# Side-chain swaps in a minibinder against molybdenum cofactor guanylyltransferase

The target was molybdenum cofactor guanylyltransferase from Pseudomonadota.

Target sequence: MEIATRDITGVILAGGRGSRLGGADKGLVPLRGRPLVEYAIDALRPQVGALLISANRHRDIYASYGYPVIADVMGDYDGPLAGMLSAMRAAGTAYILTTPCDAPSIPADLARRLAEALVSNNAVASAVSLQGSLQPVFALLRCSLAGDLEKCLKQGERGAGEWLRRHHVVPVDFSGATGEFVNINTPQELLAQQHYG

Starting binder, the first template: SELEELKEGAKKVKEELEELFREGAENPDEEASKLIAKYLLPRWKRARELAARGEISDEEFMKFMKVLVKAVDEVSEMVEAYKRRR

This is the structural model for those sequences.
């Protein structure tokens, strides 16, 4: 069995409270004259059949990009699991592919590699791994997980990596990708990205 | 400046929204979104255009963005306060 791009809804996770970059919304911070979220949109859109933006604040600003903006249904804004649940419930596809809003170098083969690993292992989830470290916000998830995710959130679980490991997530190694998957969390990281690029 | 135009737009959103709320708005979220789209989103689109051309610096864009998100947050608070009074 193979997962086609039309079976995947891309989800940009722009929810959560302020950021280390002065409390500003990380997705709207510019890099080389463009908000970070625009890099994520441009990279993810060609790899998926539909795209959603998950945001609890500044939704009118994110909606100006022309994609549906969804908010958390649970009302808990800590961590990515709430946004993942809302996206699973809003998606009209069997799978969602999540990415954060502040990763300017998402590879063009992200969906393909995550889908291939998910199918080859007969799994319900696959996620990026960098040097053995799971990156749970870069994940391909079967939307049928929504019921279990809601239960876990109601029981107080907030750790995306732990939840994914319990579902036997397939780690997919992207360690050979120079400069990819750098999140912008500090001014020094922002400067490094401007020079690298 | 684009920052001054944004601040003027933010004032217009608040003034018109207060007027609508005095008259009794049926759909306060929708009315707020229309005003944001009328007065703020064109400034956002223009600022992004100028930044992409290098005509404003990333530092200037950051200042603009902080004022924009504050304005949107203030409008959201006005809407929520209106809903509590109803």
């Amino acid at each position: 069995m193979e997962i086609a791009t039309r079976d995947i809804t891309g989800v940009i996770l722009a929810g959560g409270r302020g950021s280390r970059l002065g409390g500003a919304d990380k997705g709207l911070v510019p890099l080389r004259g463009r908000p970070l979220v625009e890099y994520a949109i441009d990279a993810l859109r060609p790899q998926v059949g539909a795209l959603l933006i998950s945001a609890n604040r500044h939704r009118d600003i994110y909606a100006s990009y022309g994609y549906p903006v969804i908010a958390d249904v649970m009302g808990d804004y800590d961590g990515p699991l709430a946004g993942m649940l809302s996206a699973m419930r809003a998606a009209g596809t069997a799978y969602i592919l999540t990415t954060p809003c502040d990763a300017p170098s998402i590879p063009a083969d992200l969906a393909r590699r995550l889908a291939e690993a998910l199918v080859s292992n007969n799994a319900v989830a696959s996620a990026v791994s960098l040097q053995g470290s799971l990156q749970p916000v870069f994940a391909l998830l079967r939307c049928s997980l929504a019921g279990d995710l809601e239960k876990c959130l109601k029981q107080g679980e907030r750790g995306a990596g732990e939840w994914l490991r319990r579902h036997h997530v397939v780690p997919v190694d992207f360690s050979g990708a120079t400069g990819e998957f750098v999140n912008i969390n500090t001014p020094q990281e922002l400067l490094a990205q401007q020079h690298y690029g | 400046s684009e920052l001054e135009e944004l601040k003027e737009g933010a004032k217009k959103v608040k003034e018109e929204l207060e007027e609508l709320f005095r008259e009794g708005a049926e759909n306060p979220d929708e009315e707020a979104s229309k005003l944001i789209a009328k007065y703020l989103l064109p400034r956002w689109k223009r600022a992004r255009e100028l930044a992409a051309r290098g005509e404003i610096s990333d530092e200037e864009f950051m200042k603009f963005m902080k004022v924009l998100v504050k304005a949107v947050d203030e409008v959201s608070e006005m809407v929520e306060a209106y809903k509590r009074r109803r």

All structures and binding outcomes were predicted from modeled interfaces, and none was measured.

## M65->W and V69->H

In binder helix 3, M65 lay against target A24 and L28, and V69 against target H58. This variant was predicted to bind far worse than the template. It had no reliable placement; the bulkier rings may have crowded the interface.

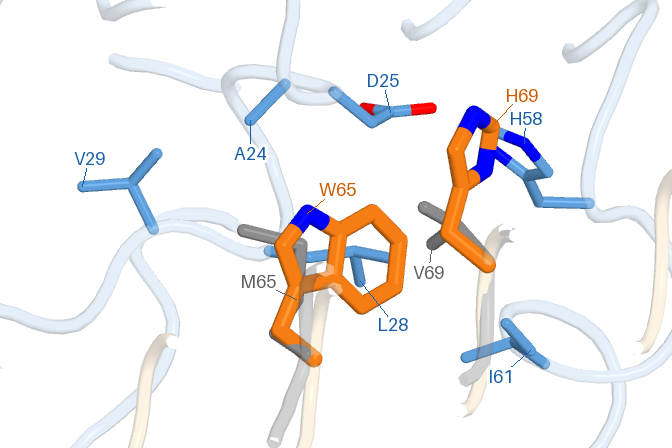
M65->W and V69->H overlaid on the template pose near target A24, L28 and H58, with old side chains gray, new ones orange and target residues blue. In every panel, a dashed line is a polar contact in that particular model; the text goes by what most predictions agree on, which may be fewer bonds.

## F61->W and D73->P

In helix 3, F61 contacted target P30 and P35, while D73 hydrogen-bonded to target H58. Predicted binding after these swaps was far weaker. No dependable complex emerged. Proline cannot preserve that bond and may have distorted the helix, while tryptophan may have been too large.

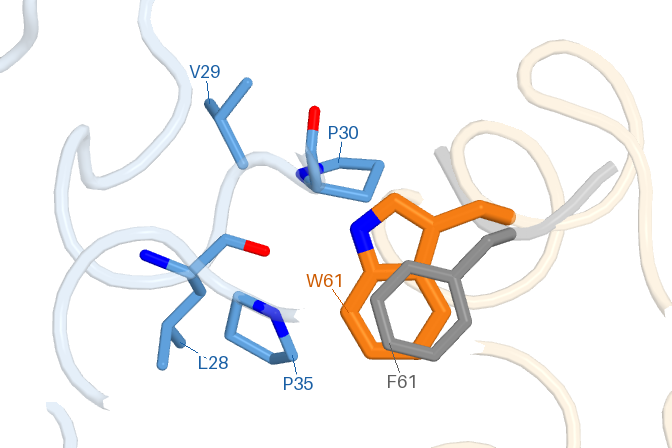
F61->W overlaid on the template pose near target P30 and P35.

## A51->L and L68->V

A51 in helix 2 touched target G33, and L68 in helix 3 touched target I61. Once both swaps were introduced, the design became a far weaker predicted binder. Its position was uncertain. Leucine may have crowded the target loop, or valine fallen short of its partner.

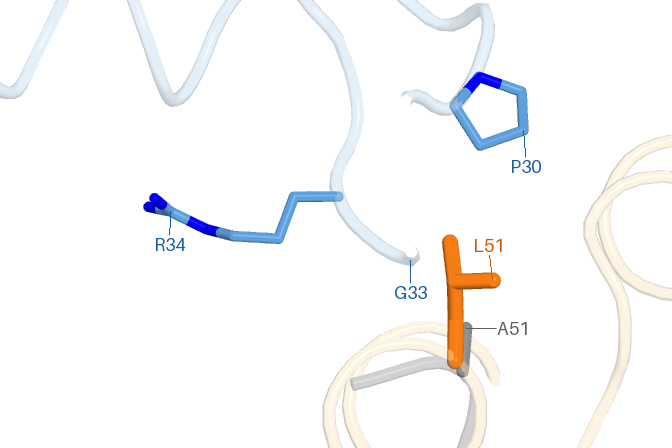
A51->L overlaid on the template pose near target P30, G33 and R34.

## L41->Y and F61->M

L41 in helix 2 met target S64, and binder F61 rested on target P30 and P35. With these swaps, computed affinity fell sharply. Without a trustworthy pose, contacts could not explain the loss.

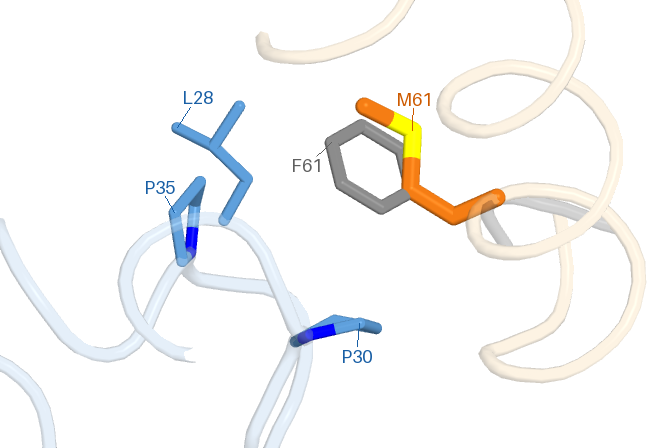
F61->M overlaid on the template pose near target L28, P30 and P35.

## V72->L and D73->Y

In helix 3, V72 contacted target H58 and I61, beside the hydrogen bond from D73 to that histidine. The prediction for this pair was a far worse binder. Its placement was unresolved, but added bulk and loss of the carboxylate were plausible causes.

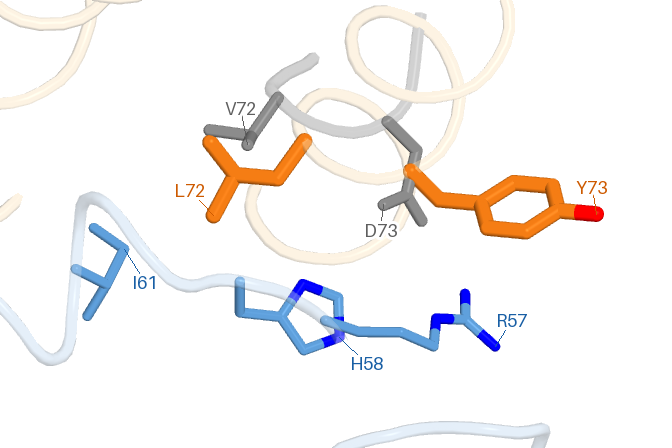
V72->L and D73->Y near target R57, H58 and I61.

## I36->R and A52->R

In helix 2, I36 leaned on target D60, and A52 grazed target G33. This variant was predicted to be a better binder than the template and replaced it.

R36 formed a salt bridge with target D60, whereas R52 still only brushed target G33. Binder W44 gained a hydrogen bond to target S64 and contact with target Y65 but left target L28, and binder D58 reached target R32. Binder S33 lost its hydrogen bond to target D60, and L41 its contact with target S64. Charge pairing probably helped, although neither swap was tested alone.

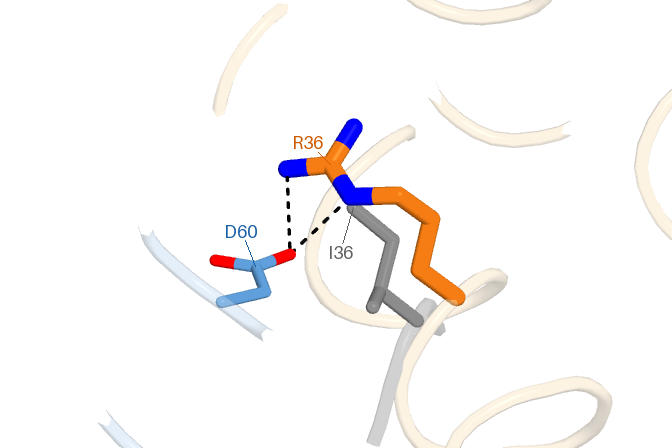
I36->R beside target D60.

## S33->R and R52->E

In helix 2, S33 and R52 only skimmed target D60 and G33, respectively. This variant was predicted to bind far worse. No credible pose was found, and such marginal contacts did not explain the size of the loss.

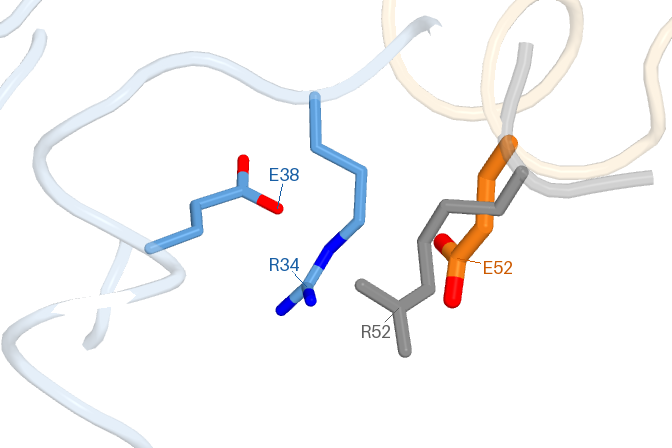
R52->E near target R34 and E38.

## R52->V and D58->E

Binder R52 grazed target G33, while D58 in helix 3 hydrogen-bonded to the backbone of target R32 and G33. Modeled binding after these swaps was much weaker. The complex was poorly defined. Glutamate kept the charge, but its extra length may have misaligned those bonds.

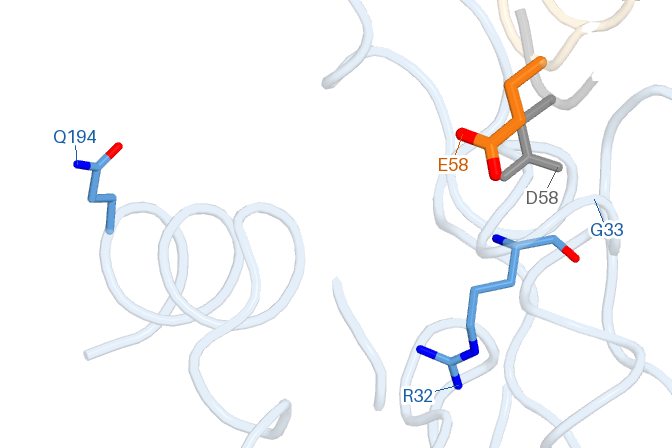
D58->E near target R32, G33 and Q194.

## W44->Y and R52->E

W44 in helix 2 lay against target P35, I61 and Y65 and hydrogen-bonded to target S64; binder R52 brushed target G33. Once these swaps were introduced, the design became a weaker predicted binder.

Y44 retained target P35 and I61 and hydrogen-bonded to target Y65 instead, while E52 skimmed target G33 and R34. Binder R48 left target Y65 and approached the like-charged target R34. Reduced packing and repulsion may have outweighed new polar links from binder D58 and D73 to target Q194 and R57, respectively.

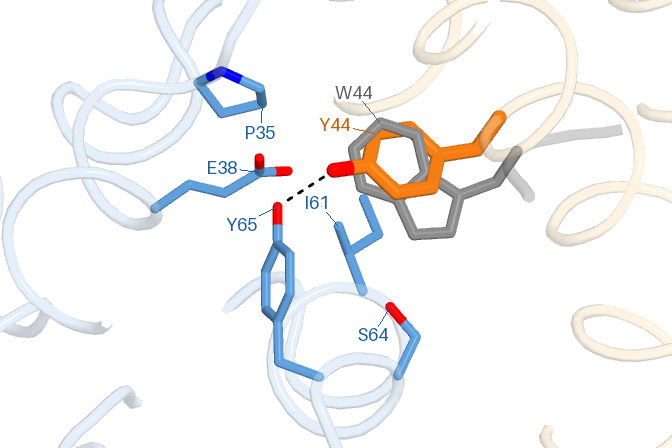
W44->Y among target P35, I61, S64 and Y65.

## R36->I and A37->E

In helix 2, R36 paired with target D60, while A37 had no consistent partner. With these swaps, predicted affinity fell. I36 touched target D60, and binder S33 regained its hydrogen bond there, but E37 made no lasting contact. Losing the salt bridge, or adding negative charge near it, may have been responsible.

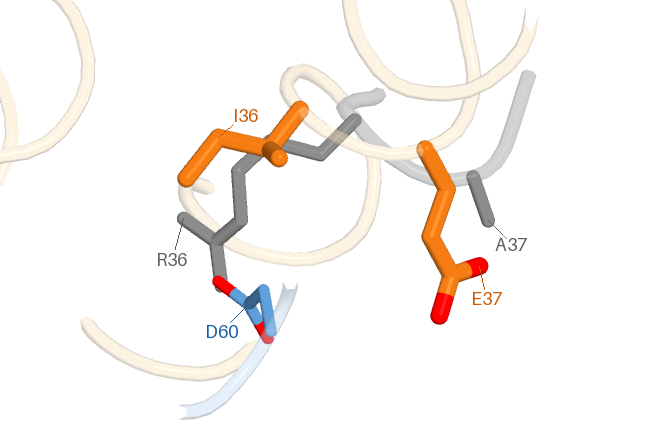
R36->I and A37->E near target D60.

## R48->Y and M65->R

R48 in helix 2 hydrogen-bonded to target S64 and touched target Y65, while binder M65 contacted target L28. The pair was computed to give a far worse binder. No reliable arrangement emerged. Arginine probably suited the nonpolar leucine poorly, and tyrosine lacked the charge and flexibility of R48.

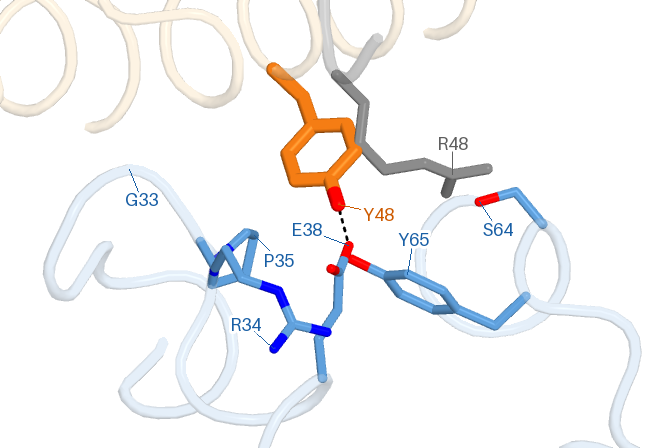
R48->Y near target P35, E38, S64 and Y65.

## R52->W and D58->I

Binder R52 lightly touched target G33, and binder D58 held the backbone of target R32 and G33. This variant was predicted to be a much worse binder than the template. It could not be placed securely. Isoleucine has no side-chain hydrogen bonding, so the result again suggested a need for aspartate, although position 52 changed both times.

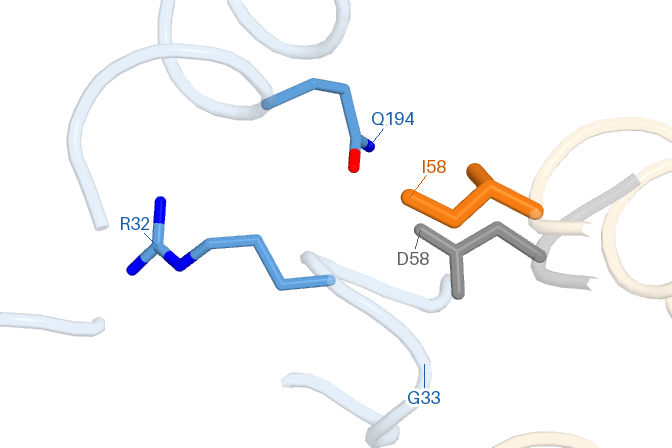
D58->I near target R32, G33 and Q194.

## W44->L and M62->I

Binder W44 spanned target P35, I61, S64 and Y65, and M62 in helix 3 touched target P30. This variant was expected to bind far worse. Its binding mode was unclear. Leucine probably covered less surface than tryptophan, and β-branched isoleucine may have fitted the helix poorly.

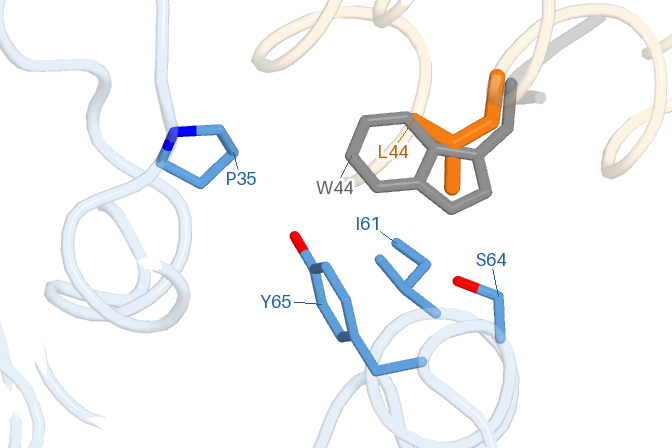
W44->L among target P35, I61, S64 and Y65.

## F61->L and M62->F

Binder F61 contacted target P30, G33 and P35, while neighboring M62 reached only target P30. Predicted binding after these swaps was far stronger, and the design became the template.

L61 kept only target P30, but F62 spread across target A24, V29 and P30. Binder L41, R48 and M65 gained contact with target I61, P35 and A24, respectively, while W44 lost target S64 and Y65. Moving the aromatic ring along the helix probably matched this nonpolar loop surface better, though neither swap could be credited alone.

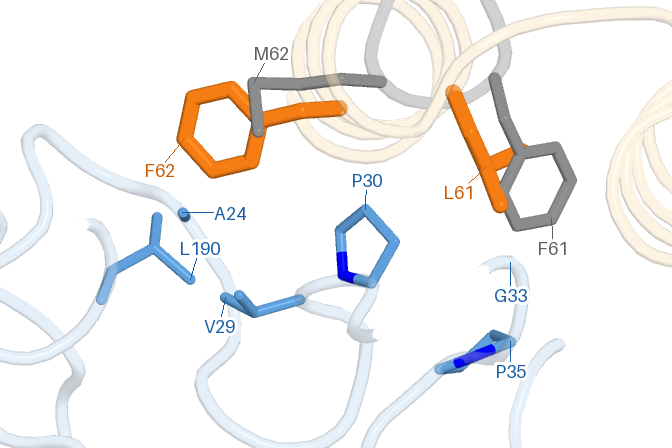
F61->L and M62->F near target A24, V29, P30 and P35.

## R36->I and V72->H

Binder R36 formed the salt bridge with target D60, and binder V72 lay against target H58 and I61. Once both swaps were introduced, the design became a tighter predicted binder and was kept.

H72 preserved the valine's contacts and added a hydrogen bond to target D60, against which I36 now rested. Since R36->I had earlier accompanied a loss, histidine plausibly took over as the polar partner of that aspartate.

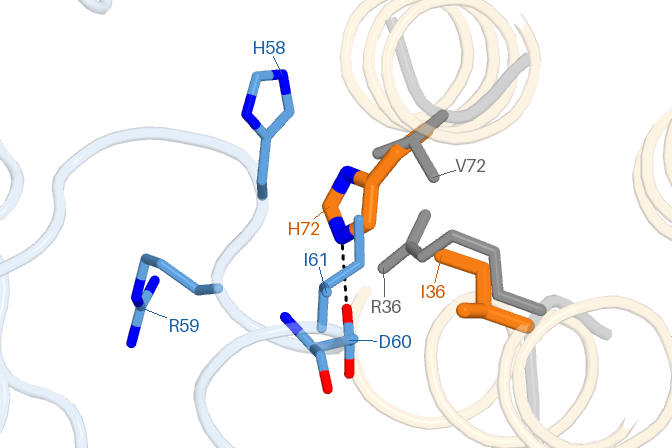
R36->I and V72->H near target H58, D60 and I61.

## A52->R, F61->L, M62->F and V72->H together

The best design carried these four swaps. Its interface was confidently modeled, and its predicted binding far exceeded that of the starting binder.

Final sequence: SELEELKEGAKKVKEELEELFREGAENPDEEASKLIAKYLLPRWKRARELARRGEISDEELFKFMKVLVKAHDEVSEMVEAYKRRR

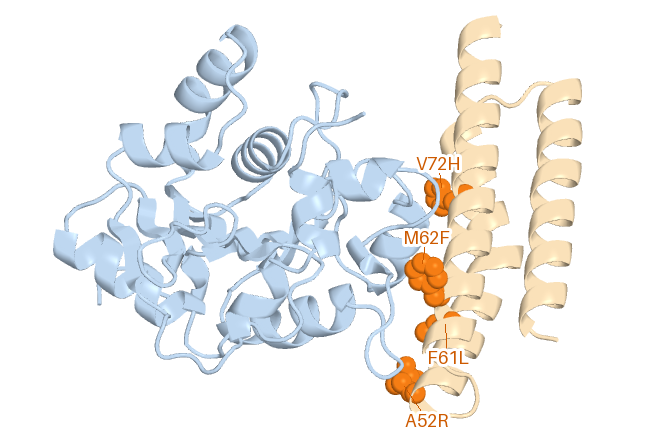
The final complex, with the target pale blue, the binder pale orange and side chains differing from the start as orange spheres.

The predictions favored nonpolar packing across target A24 and L28–P30, supplied by binder L61, F62 and M65. They also favored a large aromatic, binder W44, over target P35 and I61, with binder L41 and L68 beside that isoleucine. The preferred polar contacts were a short carboxylate, binder D58, at the backbone of target R32 and G33; binder R48 at target E38; binder D73 at target R57 and H58; and a donor such as binder H72 or R36 at target D60.

They disfavored shrinking binder W44 or L68, replacing R48, D58 or D73, enlarging A51, and placing tryptophan at 61 or 65 or charge at 65. Because every design paired two swaps, these single-position preferences remained inferences.